Redesigning a minibinder against a Vibrio carbon-nitrogen hydrolase

The most distinctive residue of this site is a phenylalanine on one of the target's strands, where a helix and the strand of the starting binder meet. The target is a carbon-nitrogen hydrolase family protein from an unclassified Vibrio, possibly just one domain of it. All structures and binding outcomes here come from computational prediction, not measurement.

Target sequence: LMGLQNDQNLVEAIRFLASFTEEIKNRFSQMAVTYNINIIAGSMPLIEDGKLYNVAYLLQRDGEINAQYKIHITPHEQKDWVIDGGDNVQVFETDAGKVGILICYDSEFPELGRMLAEQGAQIIFVPFWTDTKNGYQRVRICSQSRAIENECYVAIGGSVGNLPRVDNVDIQYAQSAVFSPSDIYFPH

Starting binder: MSDEAERQFRAMFEPASDDVVEIALAMAERAGRNVSREEAYEIFDQAFKETLELFRRILRNYNNGKLSDEQYLQLLRYLLNIYIFLYFDRVFRR

A model of the two together, with the target as the first chain:
């Protein structure tokens, strides 16, 4: 019973935070313009036409804003959070190159990386949050593969750990990385 | 109480700052840009402060601002799922 109530509180909290996603997006866009730097921020919940999505934004320093919806939803996410998946991956033109975004689980599907590569992506950014270290390792390993097989750069960044517990919340940061398609590896 | 929660939030974020800055510097180097480490950290520090202040305001509106430290930290965890990549001018040529 307490576990079920905790699951409902989680869904309510996510939907509440979704109501602020527009403000968060616009604030990051202001930062990108003010600091003259491109920002990729994600992922975050978004309610659109009554459906809950998981979205990452590209906030360009000229003020352009692009969105990438998470395509593949894990069974856990679908069951527990009632999240819908998007149906499109896009390459975005920026003054820093052609950019793709694969949110977490999406990096584990090679056809999505190939679609971005075929559209000319030069770098793919993978924001992630996984509940286990094994989940992180899957994202990391698959992102390395996406870089090699598509001759793209892939940058990953995020964290590992479950959502808050009753007493304390410890976040275990995973190693961020940029994977190159050559033997040359970017340092951490 | 709230000060302790924010100190814990900052401590969780500090390791991520190095990762974000190192990725941004590596991309700047590939683009042929001379971006100093100090400049990159200044940009990240300012973005972090603005982000923290924004998240504090969002969370204070939840439950009419009557969050316990535990509830505050739980909701901050959702906001920590927002990872920020920073990058500069053209990084790669065809």
């Amino acid at each position: 019973l307490m576990g079920l109530q905790n699951d409902q509180n989680l869904v309510e909290a996510i939907r509440f935070l979704a109501s602020f996603t527009e403000e968060i997006k616009n604030r990051f866009s202001q930062m990108a313009v003010t600091y003259n730097i491109n920002i990729i921020a994600g992922s975050m919940p978004l309610i659109e036409d009554g459906k809950l999505y998981n979205v990452a934004y590209l906030l360009q320093r000229d003020g352009e804003i692009n969105a990438q919806y998470k395509i593949h939803i894990t069974p856990h996410e679908q069951k527990d959070w009632v999240i819908d998946g998007g149906d499109n991956v896009q390459v975005f033109e920026t003054d820093a190159g052609k950019v793709g975004i694969l949110i977490c689980y999406d990096s584990e599907f090679p056809e999505l990386g190939r679609m971005l590569a075929e559209q000319g992506a030069q770098i793919i950014f993978v924001p992630f949050w996984t509940d286990t270290k094994n989940g992180y390792q899957r994202v990391r390993i698959c992102s390395q593969s996406r870089a090699i097989e598509n001759e793209c750069y892939v940058a990953i960044g995020g964290s590992v750990g479950n959502l808050p517990r009753v007493d304390n919340v410890d976040i275990q940061y995973a190693q961020s990385a940029v994977f190159s398609p050559s033997d040359i590896y970017f340092p951490h | 109480m709230s000060d302790e929660a924010e100190r814990q939030f900052r401590a969780m974020f500090e390791p991520a700052s190095d990762d974000v800055v190192e990725i941004a510097l590596a991309m700047a180097e590939r683009a042929g840009r001379n971006v100093s480490r100090e400049e990159a950290y200044e940009i990240f520090d300012q973005a972090f402060k603005e982000t923290l202040e924004l998240f504090r305001r969002i969370l204070r509106n939840y439950n009419n601002g009557k969050l316990s430290d535990e509830q505050y930290l739980q909701l901050l965890r959702y906001l920590l799922n927002i990872y920020i990549f920073l990058y500069f001018d053209r990084v790669f040529r065809r």

The 94-residue binder has three helices and a short strand that pairs with the target's backbone at Asn38, Ile40 and Gly42. Mutations always refer to the binder. Each variant is built on and compared with the best design so far, called the reference.

F55D is strongly disfavored by the calculation. Binder Phe55, on helix 2, only grazes target Ile24, yet with aspartate there the complex cannot be modelled reliably. So small a contact hardly explains this; the ring may support the binder's own core, where a charge would be costly.

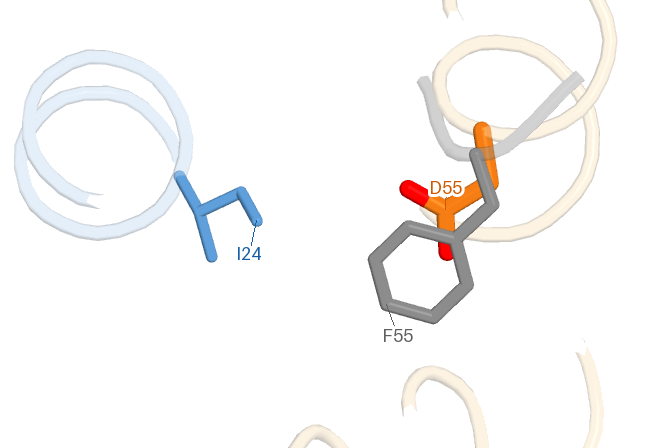
F55D on the reference pose beside target Ile24, with the old side chain gray, the new one orange and target residues blue. In every panel, a dashed line is a polar contact in that particular model; only those that persist from model to model count as bonds in the text.

With Q46Y+Y87Q, predicted affinity decreases sharply, and no dependable pose emerges. In the reference, Gln46 on helix 2 rests on target Tyr35, while Tyr87 on the strand lies against target Asn38, Ala96, Val99 and Phe125. Glutamine probably suits that largely nonpolar pocket poorly, though either mutation could be responsible.

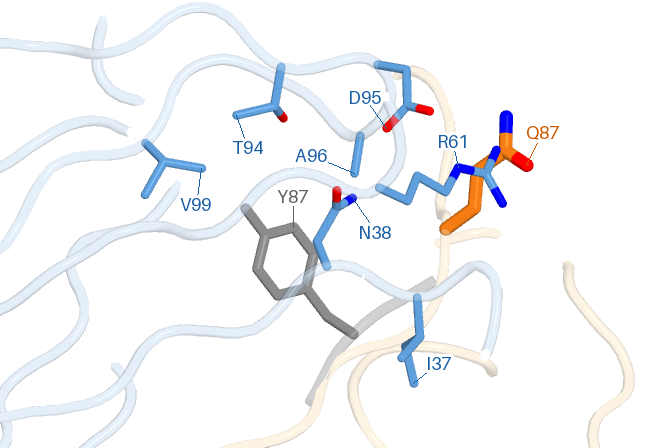
Y87Q on the reference pose, near target Asn38, Ala96 and Val99.

R30K+Y87F is favored by the calculation and becomes the reference. Lys30 on helix 1 keeps the arginine's hydrogen bond and packing with target Tyr153. Phe87 retains the tyrosine's contacts and adds target Ile40 and Leu58, suggesting that the pocket prefers a ring without a hydroxyl. Helix 2 also rearranges its contacts around target Met31 and Tyr35, and neither mutation can take sole credit.

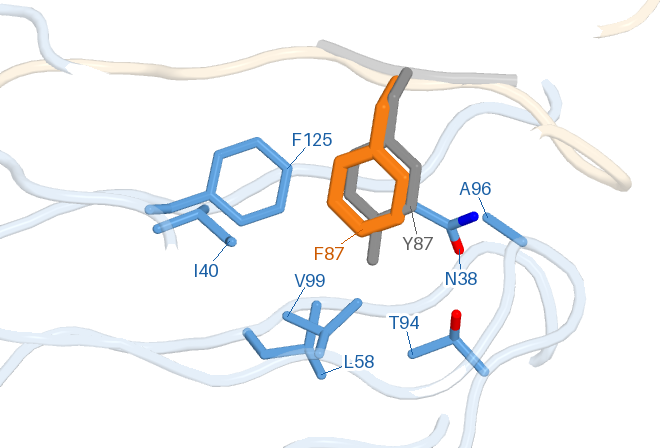
Y87F among target Asn38, Ile40, Leu58, Ala96, Val99 and Phe125.

Predicted affinity decreases steeply for F13L+I23A+E70G+L80V. The pose shifts, and none of the new residues holds a lasting contact. Previously, Phe13 brushed target Tyr173, Ile23 covered target Ser176 and Val178, and Leu80 met target Trp129; Glu70 had no regular partner. Smaller side chains plausibly loosen helix 1 and helix 3 together.

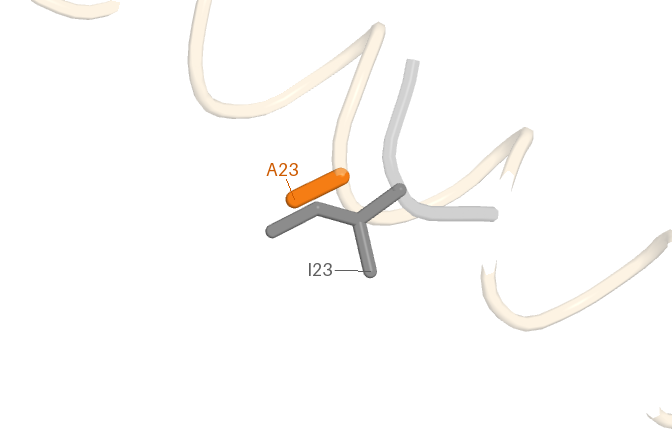
I23A with the old binder laid onto the new pose, and no target residue near enough to draw.

The calculation disfavors A16L+A26M. Both sit on helix 1, where Leu16 touches target Tyr173 just as alanine did, and Met26, like Ala26, finds no consistent partner. The added bulk gains no new contact and may nudge the helix, since binder Ile23 loses target Val178.

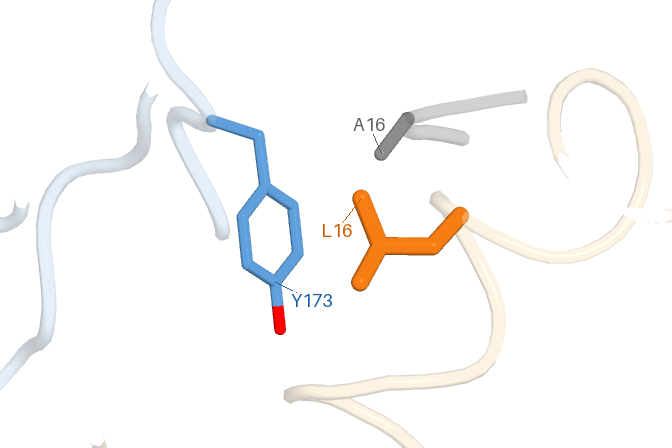
A16L next to target Tyr173.

Y78W increases predicted affinity, so it is carried forward. On helix 3, Tyr78 lay against target Leu17, Met44 and Pro45 and hydrogen-bonded to target Thr21. Tryptophan gives up that bond, keeps the packing, and also reaches target Ile14, Asn54, Trp81 and Ile83. The larger ring seems to fill this mostly hydrophobic pocket well enough to outweigh the lost bond.

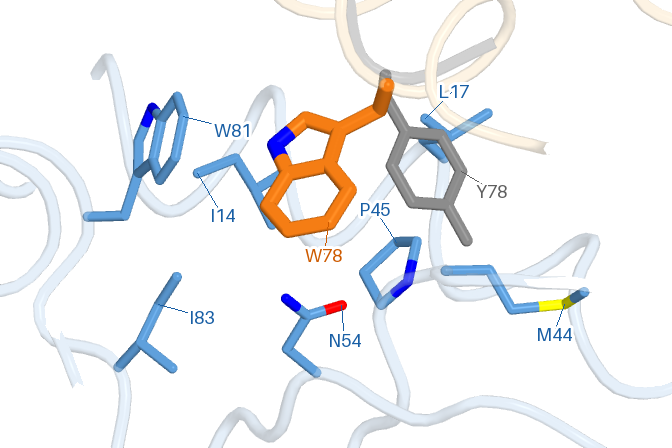
Y78W surrounded by target Ile14, Leu17, Met44, Pro45, Asn54, Trp81 and Ile83.

For R33K+Q74F, the decrease in predicted affinity is large. The binder adopts a different pose. Loop residue Arg33 sat near the similarly charged target Arg61, whereas Lys33 has no stable contact. On helix 3, Gln74 touched target Leu10 and Trp81, and Phe74 instead meets target Glu77 and Trp81. The ring may not fit the original arrangement, but its effect is not isolated.

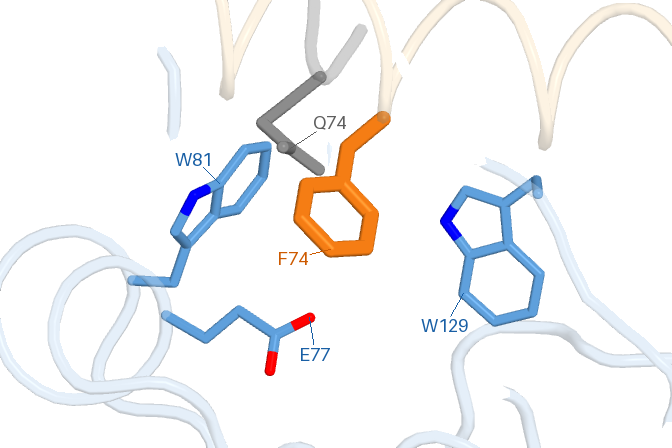
Q74F near target Glu77, Trp81 and Trp129, with the old binder laid onto the new pose.

Y83N+F88S is disfavored by the calculation. Asn83 preserves the strand's backbone bond to target Gly42 and its packing on target Gly157 and Gly158, and even adds hydrogen bonds to the backbone of target Phe128 and Gly158. Just past the strand, Ser88 gives up the phenylalanine's contact with target Ile37. The new bonds apparently do not make up for removing both rings.

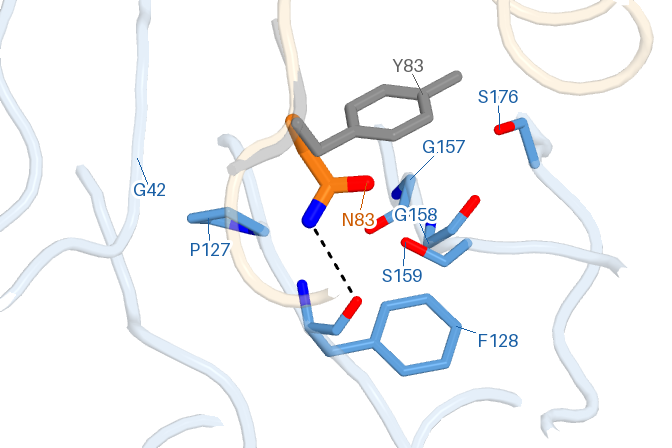
Y83N near target Gly42, Pro127, Phe128, Gly157 and Gly158.

Predicted affinity decreases drastically with L75I+F85R. No credible pose is found. Leu75 on helix 3 had contacted target Ala13, Phe16 and Leu17. Phe85, in the middle of the strand, was enclosed by target Ile40, Phe125, Val126, Pro127 and the stretch from Ala155 to Gly157. Burying arginine in that nonpolar cavity is the likelier cause.

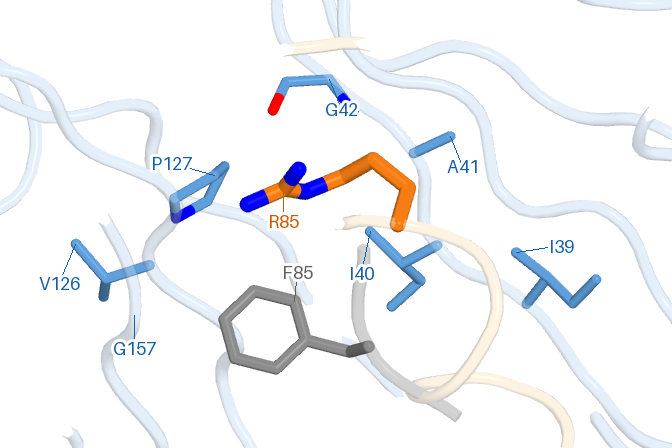
F85R on the reference pose, near target Ile40, Val126, Pro127 and Gly157.

The calculation also disfavors L73A+Y83Q+I84L+L86P. On helix 3, Ala73 trades the leucine's contacts with target Arg165 and Val166 for Pro164. Along the strand, Gln83 keeps the bond to target Gly42, and Leu84 matches isoleucine against target Phe28 and Ala41. Pro86 holds target Ile37 but loses Ile39. Proline lacks a backbone NH and generally distorts strands, making it a reasonable suspect.

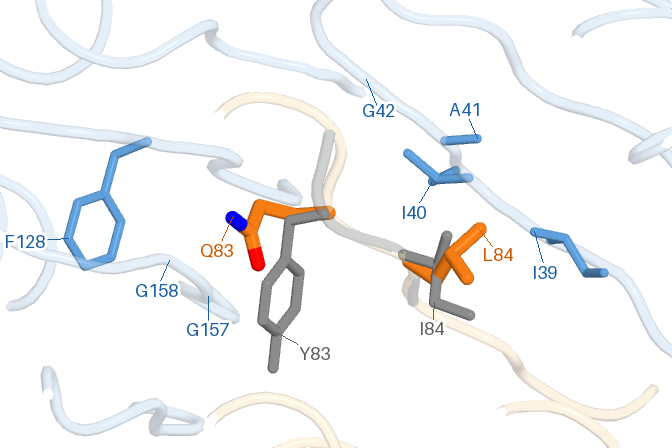
Y83Q+I84L beside target Ile39, Ile40, Ala41, Gly42, Gly157 and Gly158.

A26E decreases predicted affinity. Neither alanine nor glutamate at this helix 1 position keeps a regular target contact, so the contacts say little about why. Neighboring binder Met27 does lose target Ile123, perhaps because the longer side chain disturbs local packing.

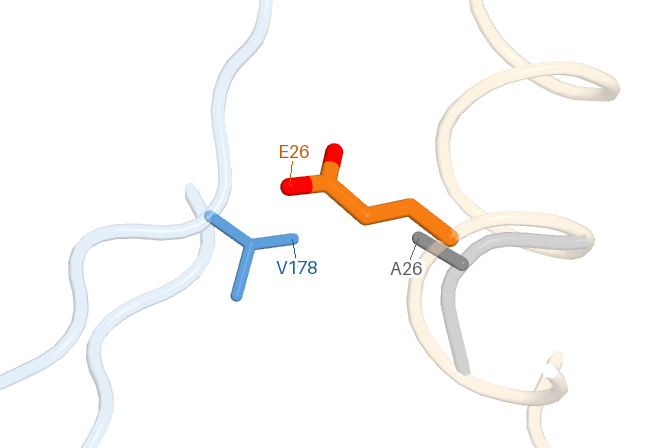
A26E near target Val178.

D19P+K30R+R57H+L79A is heavily disfavored by the calculation. Pro19 replaces the aspartate's packing on target Ser176 with a backbone hydrogen bond, but may strain helix 1. Arg30 keeps target Tyr153 and loses Phe186. On helix 2, His57 still touches target Phe20 but forfeits the salt bridge to target Glu23. Ala79, like the leucine, only skims target Leu17. The proline and the missing salt bridge are both plausible causes.

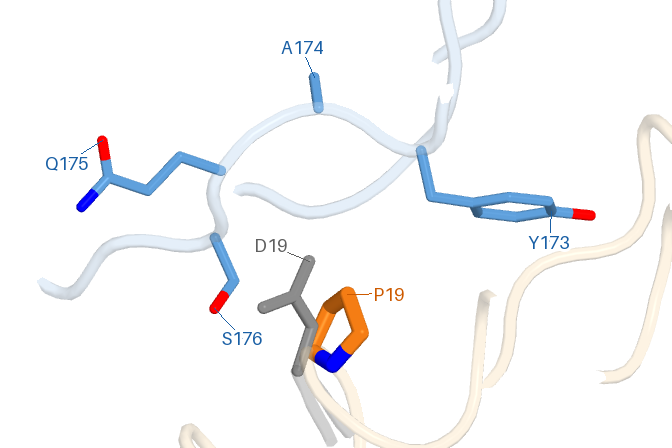
D19P alongside target Tyr173, Ala174, Gln175 and Ser176.

With A16R+F92Y comes a large decrease in predicted affinity. The binder docks differently, and Arg16 loses the contact alanine made with target Tyr173. In the tail, Phe92 had a backbone bond to target Ala96 and lay against target Gln122, Ile123 and Tyr153; Tyr92 ends up at target Met31 and Tyr35. Either larger, more polar side chain could be a poor fit for the original site.

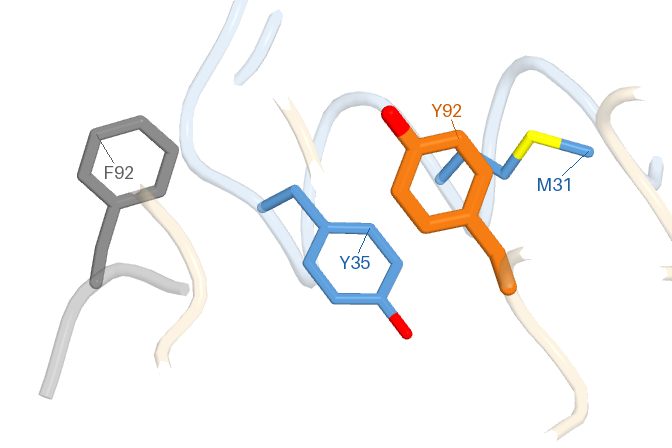
F92Y near target Met31 and Tyr35, with the old binder laid onto the new pose.

R93K is disfavored by the calculation. Arg93, in the tail, has no persistent target contact, and lysine merely grazes target Gln122. The contacts do not account for this result.

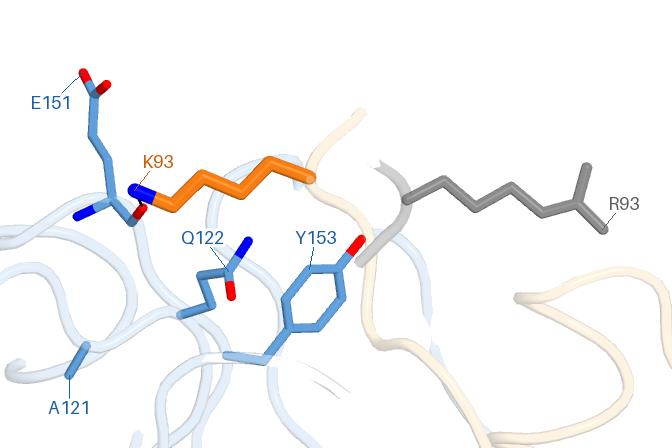
R93K near target Gln122, Glu151 and Tyr153, with the old binder laid onto the new pose.

Predicted affinity increases with L54I+L75I+I84L+R93K, which becomes the reference. On helix 2, Ile54 keeps target Phe20 and Ile24 and adds Glu23. Ile75 and Leu84 retain their predecessors' partners, and Lys93 again just brushes target Gln122. Elsewhere, binder Ala26 gains target His188 and binder Met27 gains target Phe186. Subtly better packing may be the reason, though no single mutation can be credited, and R93K alone was disfavored. Since Ile75 is tolerated here, F85R looks more clearly responsible for the L75I+F85R result.

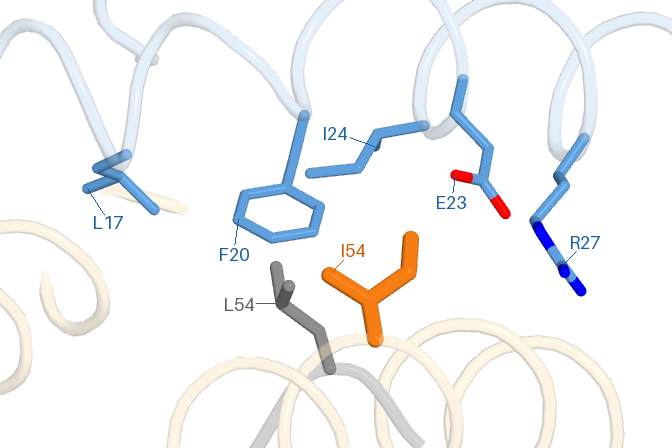
L54I among target Leu17, Phe20, Glu23, Ile24 and Arg27.

Q46E is strongly disfavored by the calculation. Gln46 on helix 2 lay against target Met31 and Tyr35, while glutamate holds no steady contact and the pose changes. The side chains are nearly the same shape, so the likely problem is a charge against this fairly nonpolar patch.

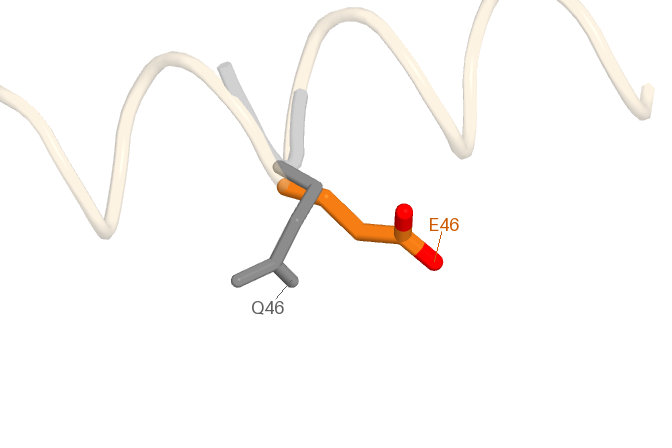
Q46E with the old binder laid onto the new pose, and no target residue close enough to draw.

The best design overall is therefore R30K+L54I+L75I+Y78W+I84L+Y87F+R93K. Its predicted affinity is far higher than that of the start, and its interface is modelled with confidence.

Final binder: MSDEAERQFRAMFEPASDDVVEIALAMAEKAGRNVSREEAYEIFDQAFKETLEIFRRILRNYNNGKLSDEQYLQILRWLLNIYLFLFFDRVFKR

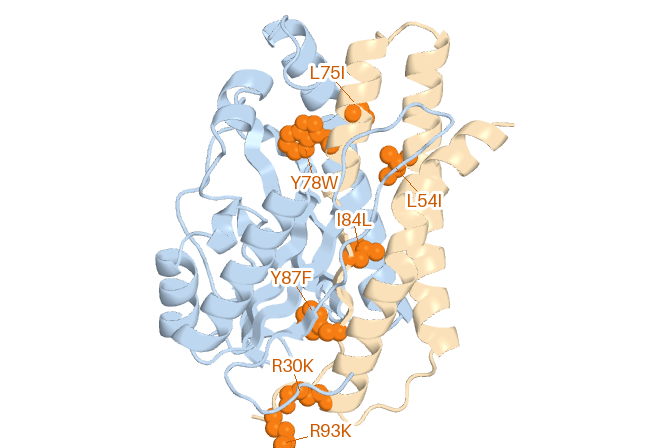
The whole final complex, with the target pale blue, the binder pale orange and side chains that differ from the start as orange spheres.

For this target, the predictions favor a binder strand paired with target Asn38, Ile40 and Gly42, carrying phenylalanines at binder positions 85 and 87 around target Phe125 and nonpolar residues at 84 and 86. They favor tryptophan at binder position 78, in the pocket by target Leu17 and Pro45, aliphatic side chains at 54 and 75 against the target's helical surface, and neutral glutamine at 46. On weaker evidence from combined mutations, they support keeping binder Ile23, Arg57, Leu80, Tyr83, Phe88 and Phe92, with small residues at 16 and 26. The things to avoid, by these calculations, are new charges at binder positions 26, 46, 55 and probably 85, and most likely proline within the strand or helix 1.